# Interface edits in a minibinder against an acyl carrier protein

The target is an acyl carrier protein from Rhizosoleniaceae.

Target sequence: MSLILQEVQEILSYQFSLKKTEIQPETKFELELGADSRDLLELMAAFEITFDIEIEYEDVVHIITVQDAIDYIEKKKIARDDLYKNLG

Starting binder sequence: GEEEREELRALLAELAAGVRRYIEENRREARRTGDEEALRIFRRFSFLLGQFEERIARGGLSARRTRRYLAYLEFFFARWKEEVAAARAAR

Computed backbone of the complex, before any changes:
Amino acid sequence: MSLILQEVQEILSYQFSLKKTEIQPETKFELELGADSRDLLELMAAFEITFDIEIEYEDVVHIITVQDAIDYIEKKKIARDDLYKNLG
Amino acid sequence: GEEEREELRALLAELAAGVRRYIEENRREARRTGDEEALRIFRRFSFLLGQFEERIARGGLSARRTRRYLAYLEFFFARWKEEVAAARAAR
Repeated sequence: MSLILQEVQEILSYQFSLKKTEIQPETKFELELGADSRDLLELMAAFEITFDIEIEYEDVVHIITVQDAIDYIEKKKIARDDLYKNLG
Repeated sequence: GEEEREELRALLAELAAGVRRYIEENRREARRTGDEEALRIFRRFSFLLGQFEERIARGGLSARRTRRYLAYLEFFFARWKEEVAAARAAR
């Protein structure tokens, strides 16, 4: 299990009062966890802080499942690391 | 520059400390009254605030990131107070 998945599961377990085992990569935030737009804002901020990335609000519409969030976080971490290398 | 970054970081630390005091005061009250629902709510808030506290403690936040975190924490704190009020009214 990836470190990103483990941390996402922990955040979600606190936000929705679930066991980590109830949260799978295919789990949908809105349809299965009942997240409203404010829940999603809290989640995105929590991910941003935890993973030290910057999340673009317009990208959130494409983040439907836990796996979508993991893929997005990985992409932003790579982009962040590339930016730091170019800044020196 | 650096002076602005340090001022912004101090503001964020002050806000986080104030939110921590709010959470701990309410957790003490919930324990005293046996309010298990409030305890669950404040455990959640404490976890989220903990992420801010850990990042602040690590240091090195840019002015841009610090402004974003200030905005997030202000928004969440307002929402959390609303959640607590709603939970108390439901009892």

Nothing here is measured: all structures and effects on binding are model predictions.

## Binder helix 2 and its neighbours

It seems from the prediction that the p.Arg44Gly/p.Leu48Lys variant binds less strongly than the parent sequence. In binder helix 2, Arg44 lies against target Tyr14 and Gln15, whereas glycine only grazes Tyr14. Lys48 gives up leucine's contact with target Ala46 for a salt bridge to Glu42 and a hydrogen bond to Gln15. These may not repay the lost packing and glycine's tendency to loosen a helix.

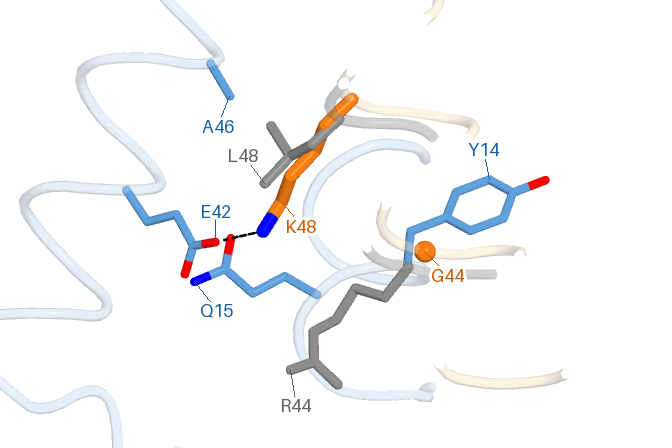
The p.Arg44Gly/p.Leu48Lys edits near target Tyr14, Gln15, Glu42 and Ala46, with old side chains gray, new ones orange and target residues blue. Throughout, dashed lines are the polar contacts of just the one model drawn; only those that persist from model to model count as bonds in the text.

p.Arg44Gln/p.Phe47Tyr appears to impair predicted binding. Gln44 reaches target Tyr14, including its backbone, but leaves Gln15. Tyr47 keeps phenylalanine's contacts with target Glu10, Ile11 and Tyr14. Losing a positive charge near an acidic target, or adding an unpartnered hydroxyl, could be responsible.

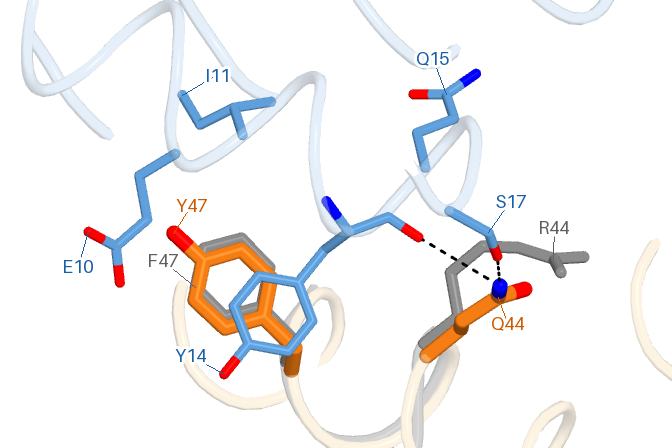
The p.Arg44Gln/p.Phe47Tyr edits beside target Glu10, Ile11, Tyr14 and Gln15.

For p.Phe47Met/p.Tyr72Ile, predicted binding goes down sharply. Met47 retains only target Tyr14. In binder helix 3, Tyr72 covers target Ala45 and Glu48 and hydrogen-bonds to the latter, while the shorter, nonpolar isoleucine reaches Ala45 alone. Coverage shrinks on both helices, so neither edit can be singled out.

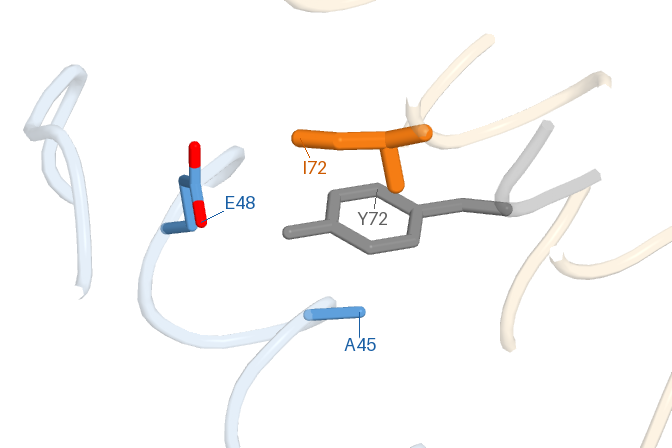
The p.Tyr72Ile edit opposite target Ala45 and Glu48.

With p.Leu48His/p.Ala78Gly, the binder is predicted to bind more strongly, and this becomes the parent sequence. His48 loses leucine's contact with target Ala46 but stays against Glu42 and adds a hydrogen bond to it. A compact polar ring plausibly suits this acidic neighbour. Position 78 has no steady target contact before or after, though an indirect contribution remains possible.

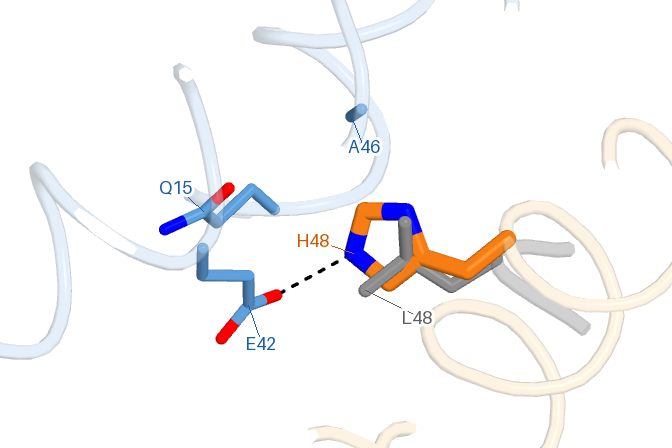
The p.Leu48His edit among target Gln15, Glu42 and Ala46.

## The interface rim and binder helix 3

The p.Gln51Lys/p.Arg65Lys/p.Tyr72Ala variant seems, as modelled, to bind about as strongly as the parent sequence, which is retained. Gln51 only brushes target Ile49 and Thr50, whereas Lys51 forms a salt bridge with Glu7. Lys65 preserves arginine's pairing with target Asp52 and also touches Glu54. Ala72 loses target Glu48 and scarcely reaches Ala45, a loss the new contacts may offset.

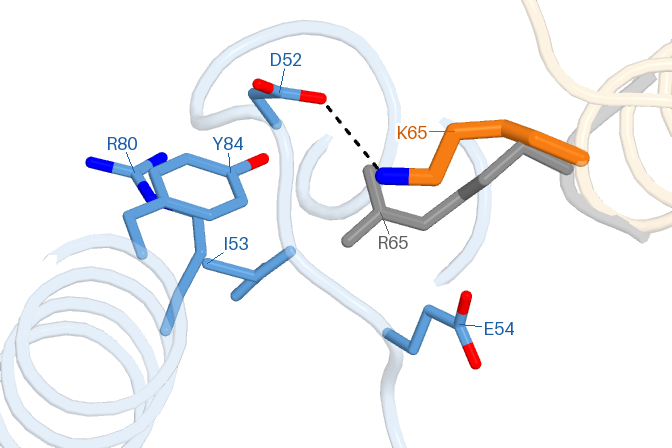
The p.Arg65Lys edit near target Asp52, Ile53 and Glu54.

p.Arg43Val/p.Phe76Tyr/p.Glu82Asn is predicted to impair binding. Val43 sits more closely against target Tyr14 than arginine does, and Tyr76 keeps phenylalanine's contacts with Glu42 and Ala45. Asn82, however, drops the salt bridge to target Arg38. That loss, or a hydroxyl placed near a largely nonpolar patch, may account for the decline.

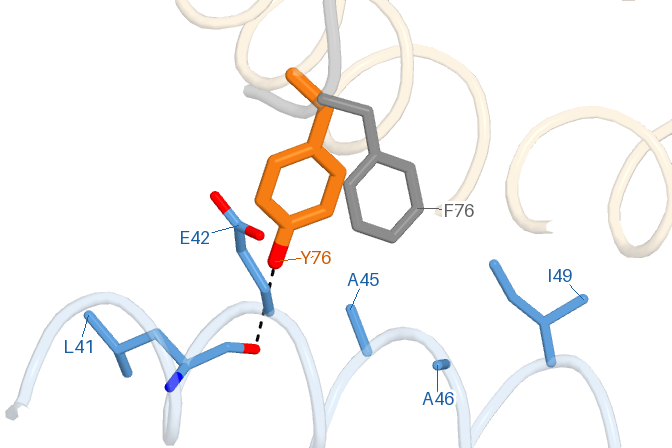
The p.Phe76Tyr edit over target Leu41, Glu42, Ala45 and Ala46.

With p.Asp35Ser/p.Phe76Leu, predicted binding falls steeply. The variant cannot be placed reliably on the target, so its contacts are unknown. In the parent sequence, Phe76 covers target Glu42 and Ala45, while Asp35 lies in a loop with no steady target contact. The contacts alone do not explain so large a fall.

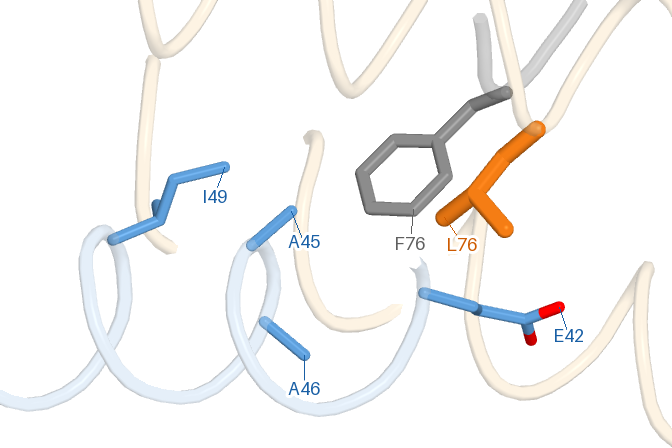
The p.Phe76Leu edit overlaid on the parent's pose, near target Glu42, Ala45, Ala46 and Ile49.

Carrying p.Gln51Lys/p.Lys81Gln, the binder is expected to bind about as strongly as the parent sequence, which stays in place. Lys51 again replaces glancing contacts with a salt bridge to target Glu7, and position 81 remains clear of the target. The bridge brings no evident net gain, perhaps because water competes for exposed charges.

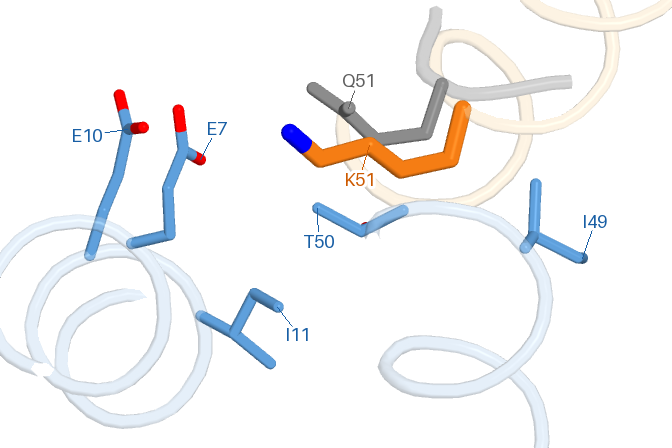
The p.Gln51Lys edit near target Glu7, Ile11, Ile49 and Thr50.

The p.Gln51Lys/p.Arg65Lys/p.Phe76Leu variant also seems to match the parent sequence in predicted binding, and is not adopted. Here Lys51 rests against target Ile49, and Lys65 maintains the bridge to Asp52. Leu76 keeps target Glu42 but loses Ala45. Leucine is thus tolerated in this combination, so it need not be the sole cause of the fall with p.Asp35Ser/p.Phe76Leu.

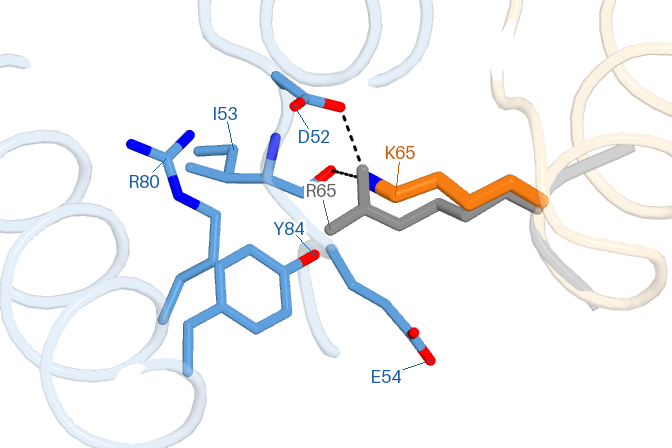
The p.Arg65Lys edit beside target Asp52, Ile53 and Glu54.

## Charged and aromatic side chains facing the target's acids

p.Arg64Gln/p.Arg68Asp appears to impair predicted binding severely. Arg64 pairs with target Glu54, while Arg68 bridges to Glu48 and Glu54 and hydrogen-bonds to the Ile55 backbone. Neither replacement keeps a steady contact, and binder Arg65 also loses its bridge to target Asp52. This acidic patch probably needs long, positive side chains and would repel aspartate.

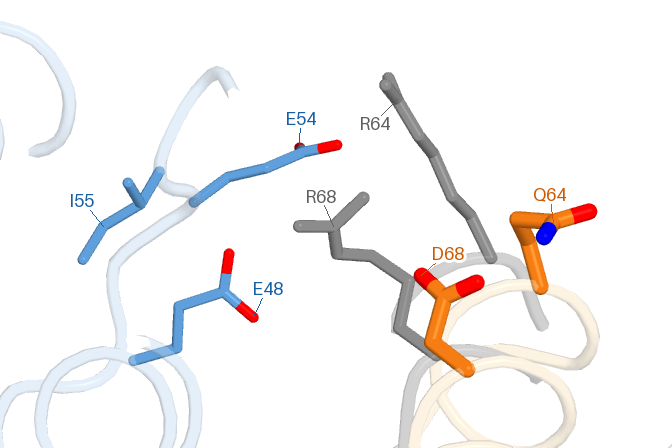
The p.Arg64Gln/p.Arg68Asp edits opposite target Glu48, Glu54 and Ile55.

For p.Arg65Lys/p.Tyr72Ala/p.Phe76Leu, predicted binding goes down. Lys65 keeps the bridge to target Asp52 and adds a backbone hydrogen bond. Leu76 still meets target Glu42 and Ala45, but Ala72 again loses Glu48. Each edit has appeared in a neutral combination with p.Gln51Lys, so the cost may come from removing both neighbouring rings or from lacking Lys51.

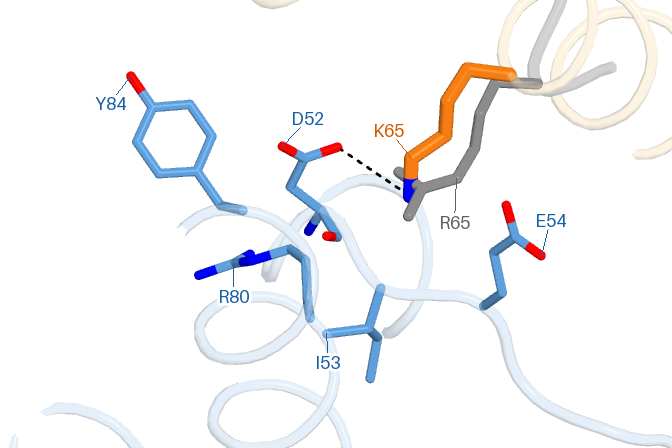
The p.Arg65Lys edit with target Asp52, Ile53 and Glu54.

With p.Phe47Tyr/p.His48Phe, the binder is computed to bind more weakly than the parent sequence. Tyr47 again preserves contact with target Glu10, Ile11 and Tyr14. Phe48 spreads over target Ile11, Glu42 and Ala46 but cannot make histidine's hydrogen bond to Glu42, and binder Arg44 loses its bridge to that same acid. The added nonpolar contact may not compensate for stripping Glu42 of these partners.

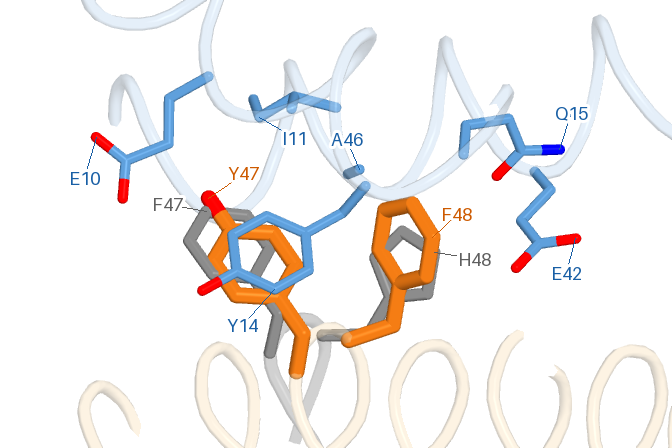
The p.Phe47Tyr/p.His48Phe edits among target Ile11, Tyr14, Glu42 and Ala46.

It seems that the p.Phe75Asn/p.Arg79Glu variant has stronger predicted binding than the parent sequence, which it replaces. Arg79 bridges to target Asp39 and Glu42 but also crowds the positive Arg38. Glu79 instead forms a salt bridge with Arg38. Asn75 surrenders most of phenylalanine's contact with target Leu41 and Glu42, and binder His48 shifts its hydrogen bond to target Gln15. Turning repulsion into attraction is a plausible source of the gain, although the edits are not separated.

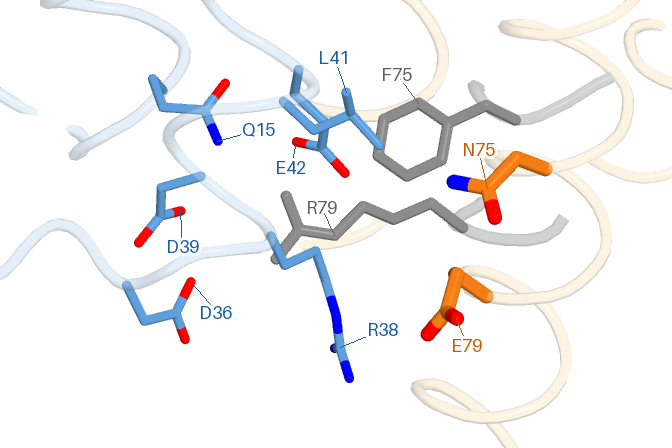
The p.Phe75Asn/p.Arg79Glu edits near target Arg38, Asp39, Leu41 and Glu42.

## Around target Ile11, Ala45 and Ile49

p.Phe47Leu/p.Arg55Ala is predicted to impair binding greatly. Leu47 keeps target Tyr14 but loses Ile11. The long side chain of Arg55 lies against target Ile49, which alanine hardly reaches. Both edits probably leave nonpolar surface uncovered, and the second also removes a positive charge near target Asp52.

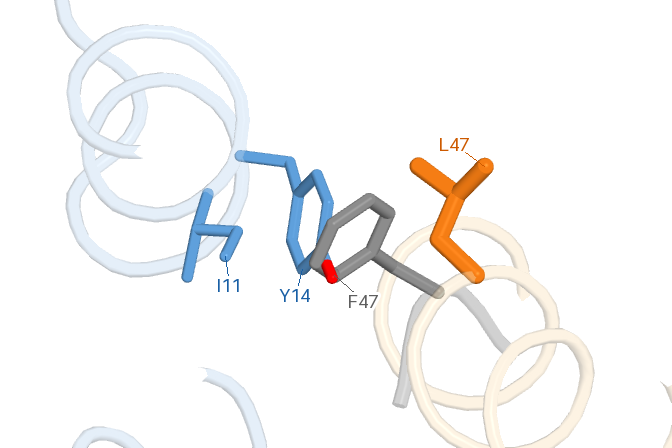
The p.Phe47Leu edit beside target Ile11 and Tyr14.

With p.Phe52Trp/p.Tyr72Asp, predicted binding drops far below that of the parent sequence. Trp52 preserves phenylalanine's contact with target Ile49. Asp72 loses tyrosine's contacts with target Leu41 and Ala45 and puts a negative charge beside Glu48, formerly its hydrogen-bond partner. This repulsion and lost packing are the likelier causes, though tryptophan's bulk could contribute.

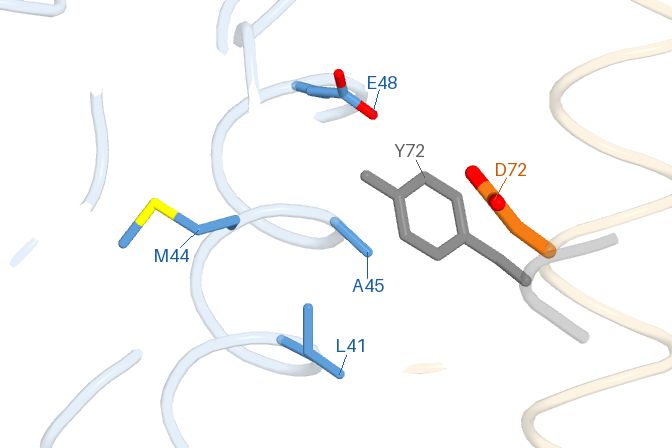
The p.Tyr72Asp edit facing target Leu41, Met44, Ala45 and Glu48.

Carrying p.Phe47Met/p.Gln51Ile/p.Glu83Gln, the binder is predicted to bind more strongly and becomes the parent sequence. Ile51 trades glutamine's hydrogen bond with target Thr50 for wider nonpolar contact, adding Ile11 and Ala46 to Ile49. Met47 holds both target Ile11 and Tyr14, unlike in p.Phe47Met/p.Tyr72Ile. Gln83 gives up a bridge to target Arg38. Better filling of the hydrophobic patch probably helps, but no edit is tested alone.

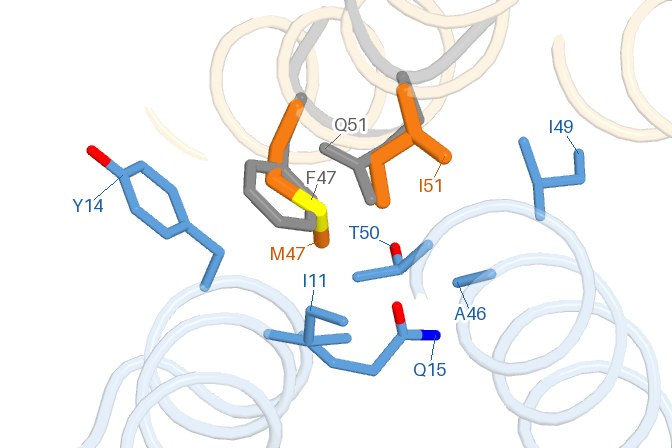
The p.Phe47Met/p.Gln51Ile edits among target Ile11, Tyr14, Ala46 and Ile49.

The p.Arg55Val/p.Arg68Gln/p.Tyr69Gln variant is expected to bind far less strongly than the parent sequence, and no dependable complex emerges. In the parent, Arg55 and Tyr69 both lie against target Ile49, while Arg68 engages Glu48, Glu54 and the Ile55 backbone. The replacements presumably weaken the hydrophobic and charged contacts together.

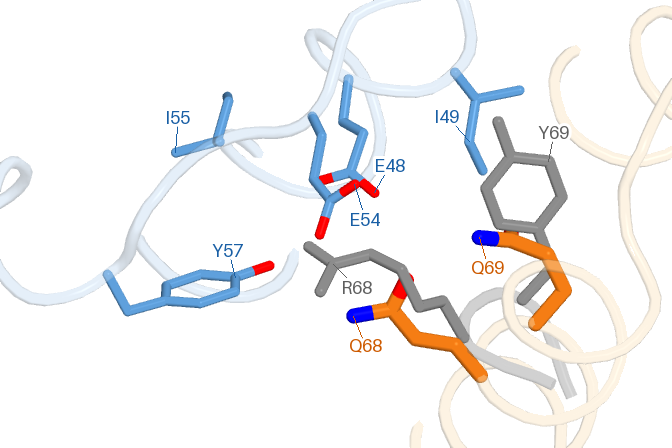
The p.Arg68Gln/p.Tyr69Gln edits overlaid on the parent's pose, near target Glu48, Ile49, Glu54 and Ile55.

p.His48Tyr/p.Phe76Ile appears to impair predicted binding severely. Tyr48 keeps histidine's contacts with target Gln15 and Glu42 and extends to Ile11 and Ala46, but binder Met47 and Ile51 both lose Ile11. Ile76 retains target Leu41 and Glu42 while losing Ala45. The larger ring at 48 may displace its neighbours, and isoleucine may fill the space at 76 poorly.

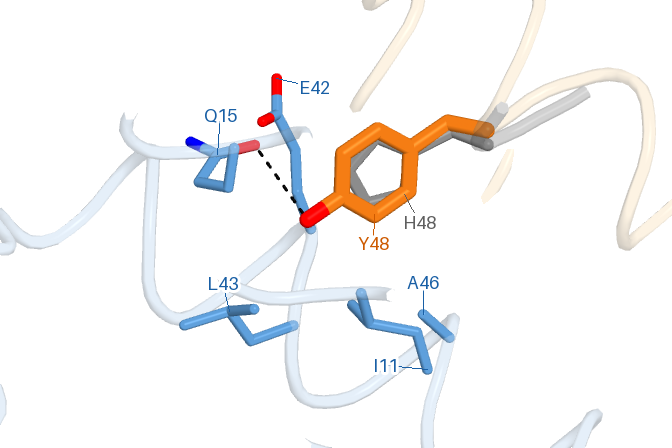
The p.His48Tyr edit among target Ile11, Gln15, Glu42 and Ala46.

For p.Phe52Leu/p.Arg55Ile, predicted binding goes down sharply, and the binder's placement is too uncertain to read contacts. In the parent sequence, both Phe52 and Arg55 rest against target Ile49. The replacements are hydrophobic but shorter, suggesting that reach, or arginine's charge, matters here.

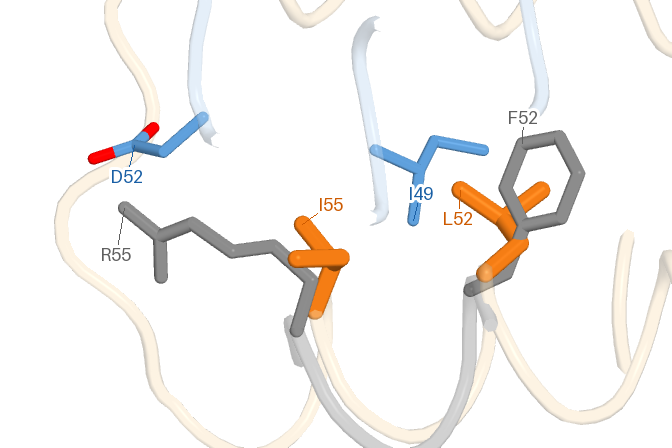
The p.Phe52Leu/p.Arg55Ile edits overlaid near target Ile49 and Asp52.

## The resulting interface

The best design carries p.Phe47Met/p.Leu48His/p.Gln51Ile/p.Phe75Asn/p.Ala78Gly/p.Arg79Glu/p.Glu83Gln. It is predicted to bind far better than the starting binder, with a confidently modelled interface.

Its sequence is: GEEEREELRALLAELAAGVRRYIEENRREARRTGDEEALRIFRRFSMHLGIFEERIARGGLSARRTRRYLAYLENFFGEWKEQVAAARAAR

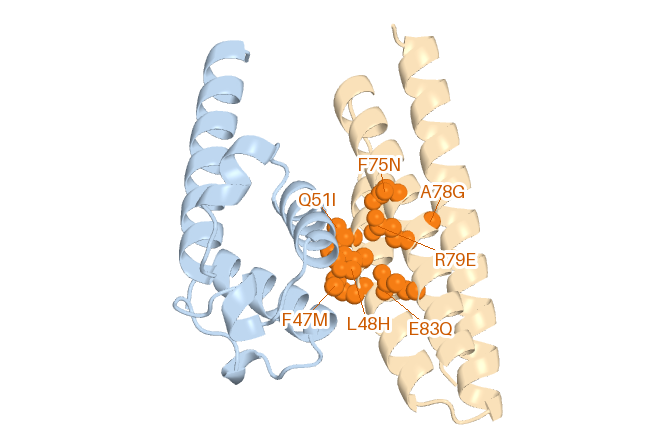
The whole complex, with the target pale blue, the binder pale orange and side chains that differ from the start as orange spheres.

Because the edits come in groups, preferences at single positions are inferences. The predictions favor nonpolar coverage of target Ile11, Tyr14, Ala46 and Ile49, supplied by binder Met47, Ile51, Phe52 and Tyr69. They also favor rings over target Ala45: Phe76, and Tyr72 with its hydrogen bond to target Glu48. Smaller residues at 72 or 76 are tolerated only in some combinations.

Around this core, the predictions favor a compact polar ring at binder position 48, between target Gln15 and Glu42, with Arg44 and Trp80 also partnering Glu42. Positive side chains at binder positions 64, 65 and 68 suit target Glu48, Asp52 and Glu54, and lysine can serve at 65. Target Arg38 appears instead to prefer an acid at binder position 79.

The predictions argue against acids at binder positions 68 or 72, larger rings at 48, and shortening Arg44 or Arg55. Every variant that replaces Arg55 or Arg68 has much weaker predicted binding.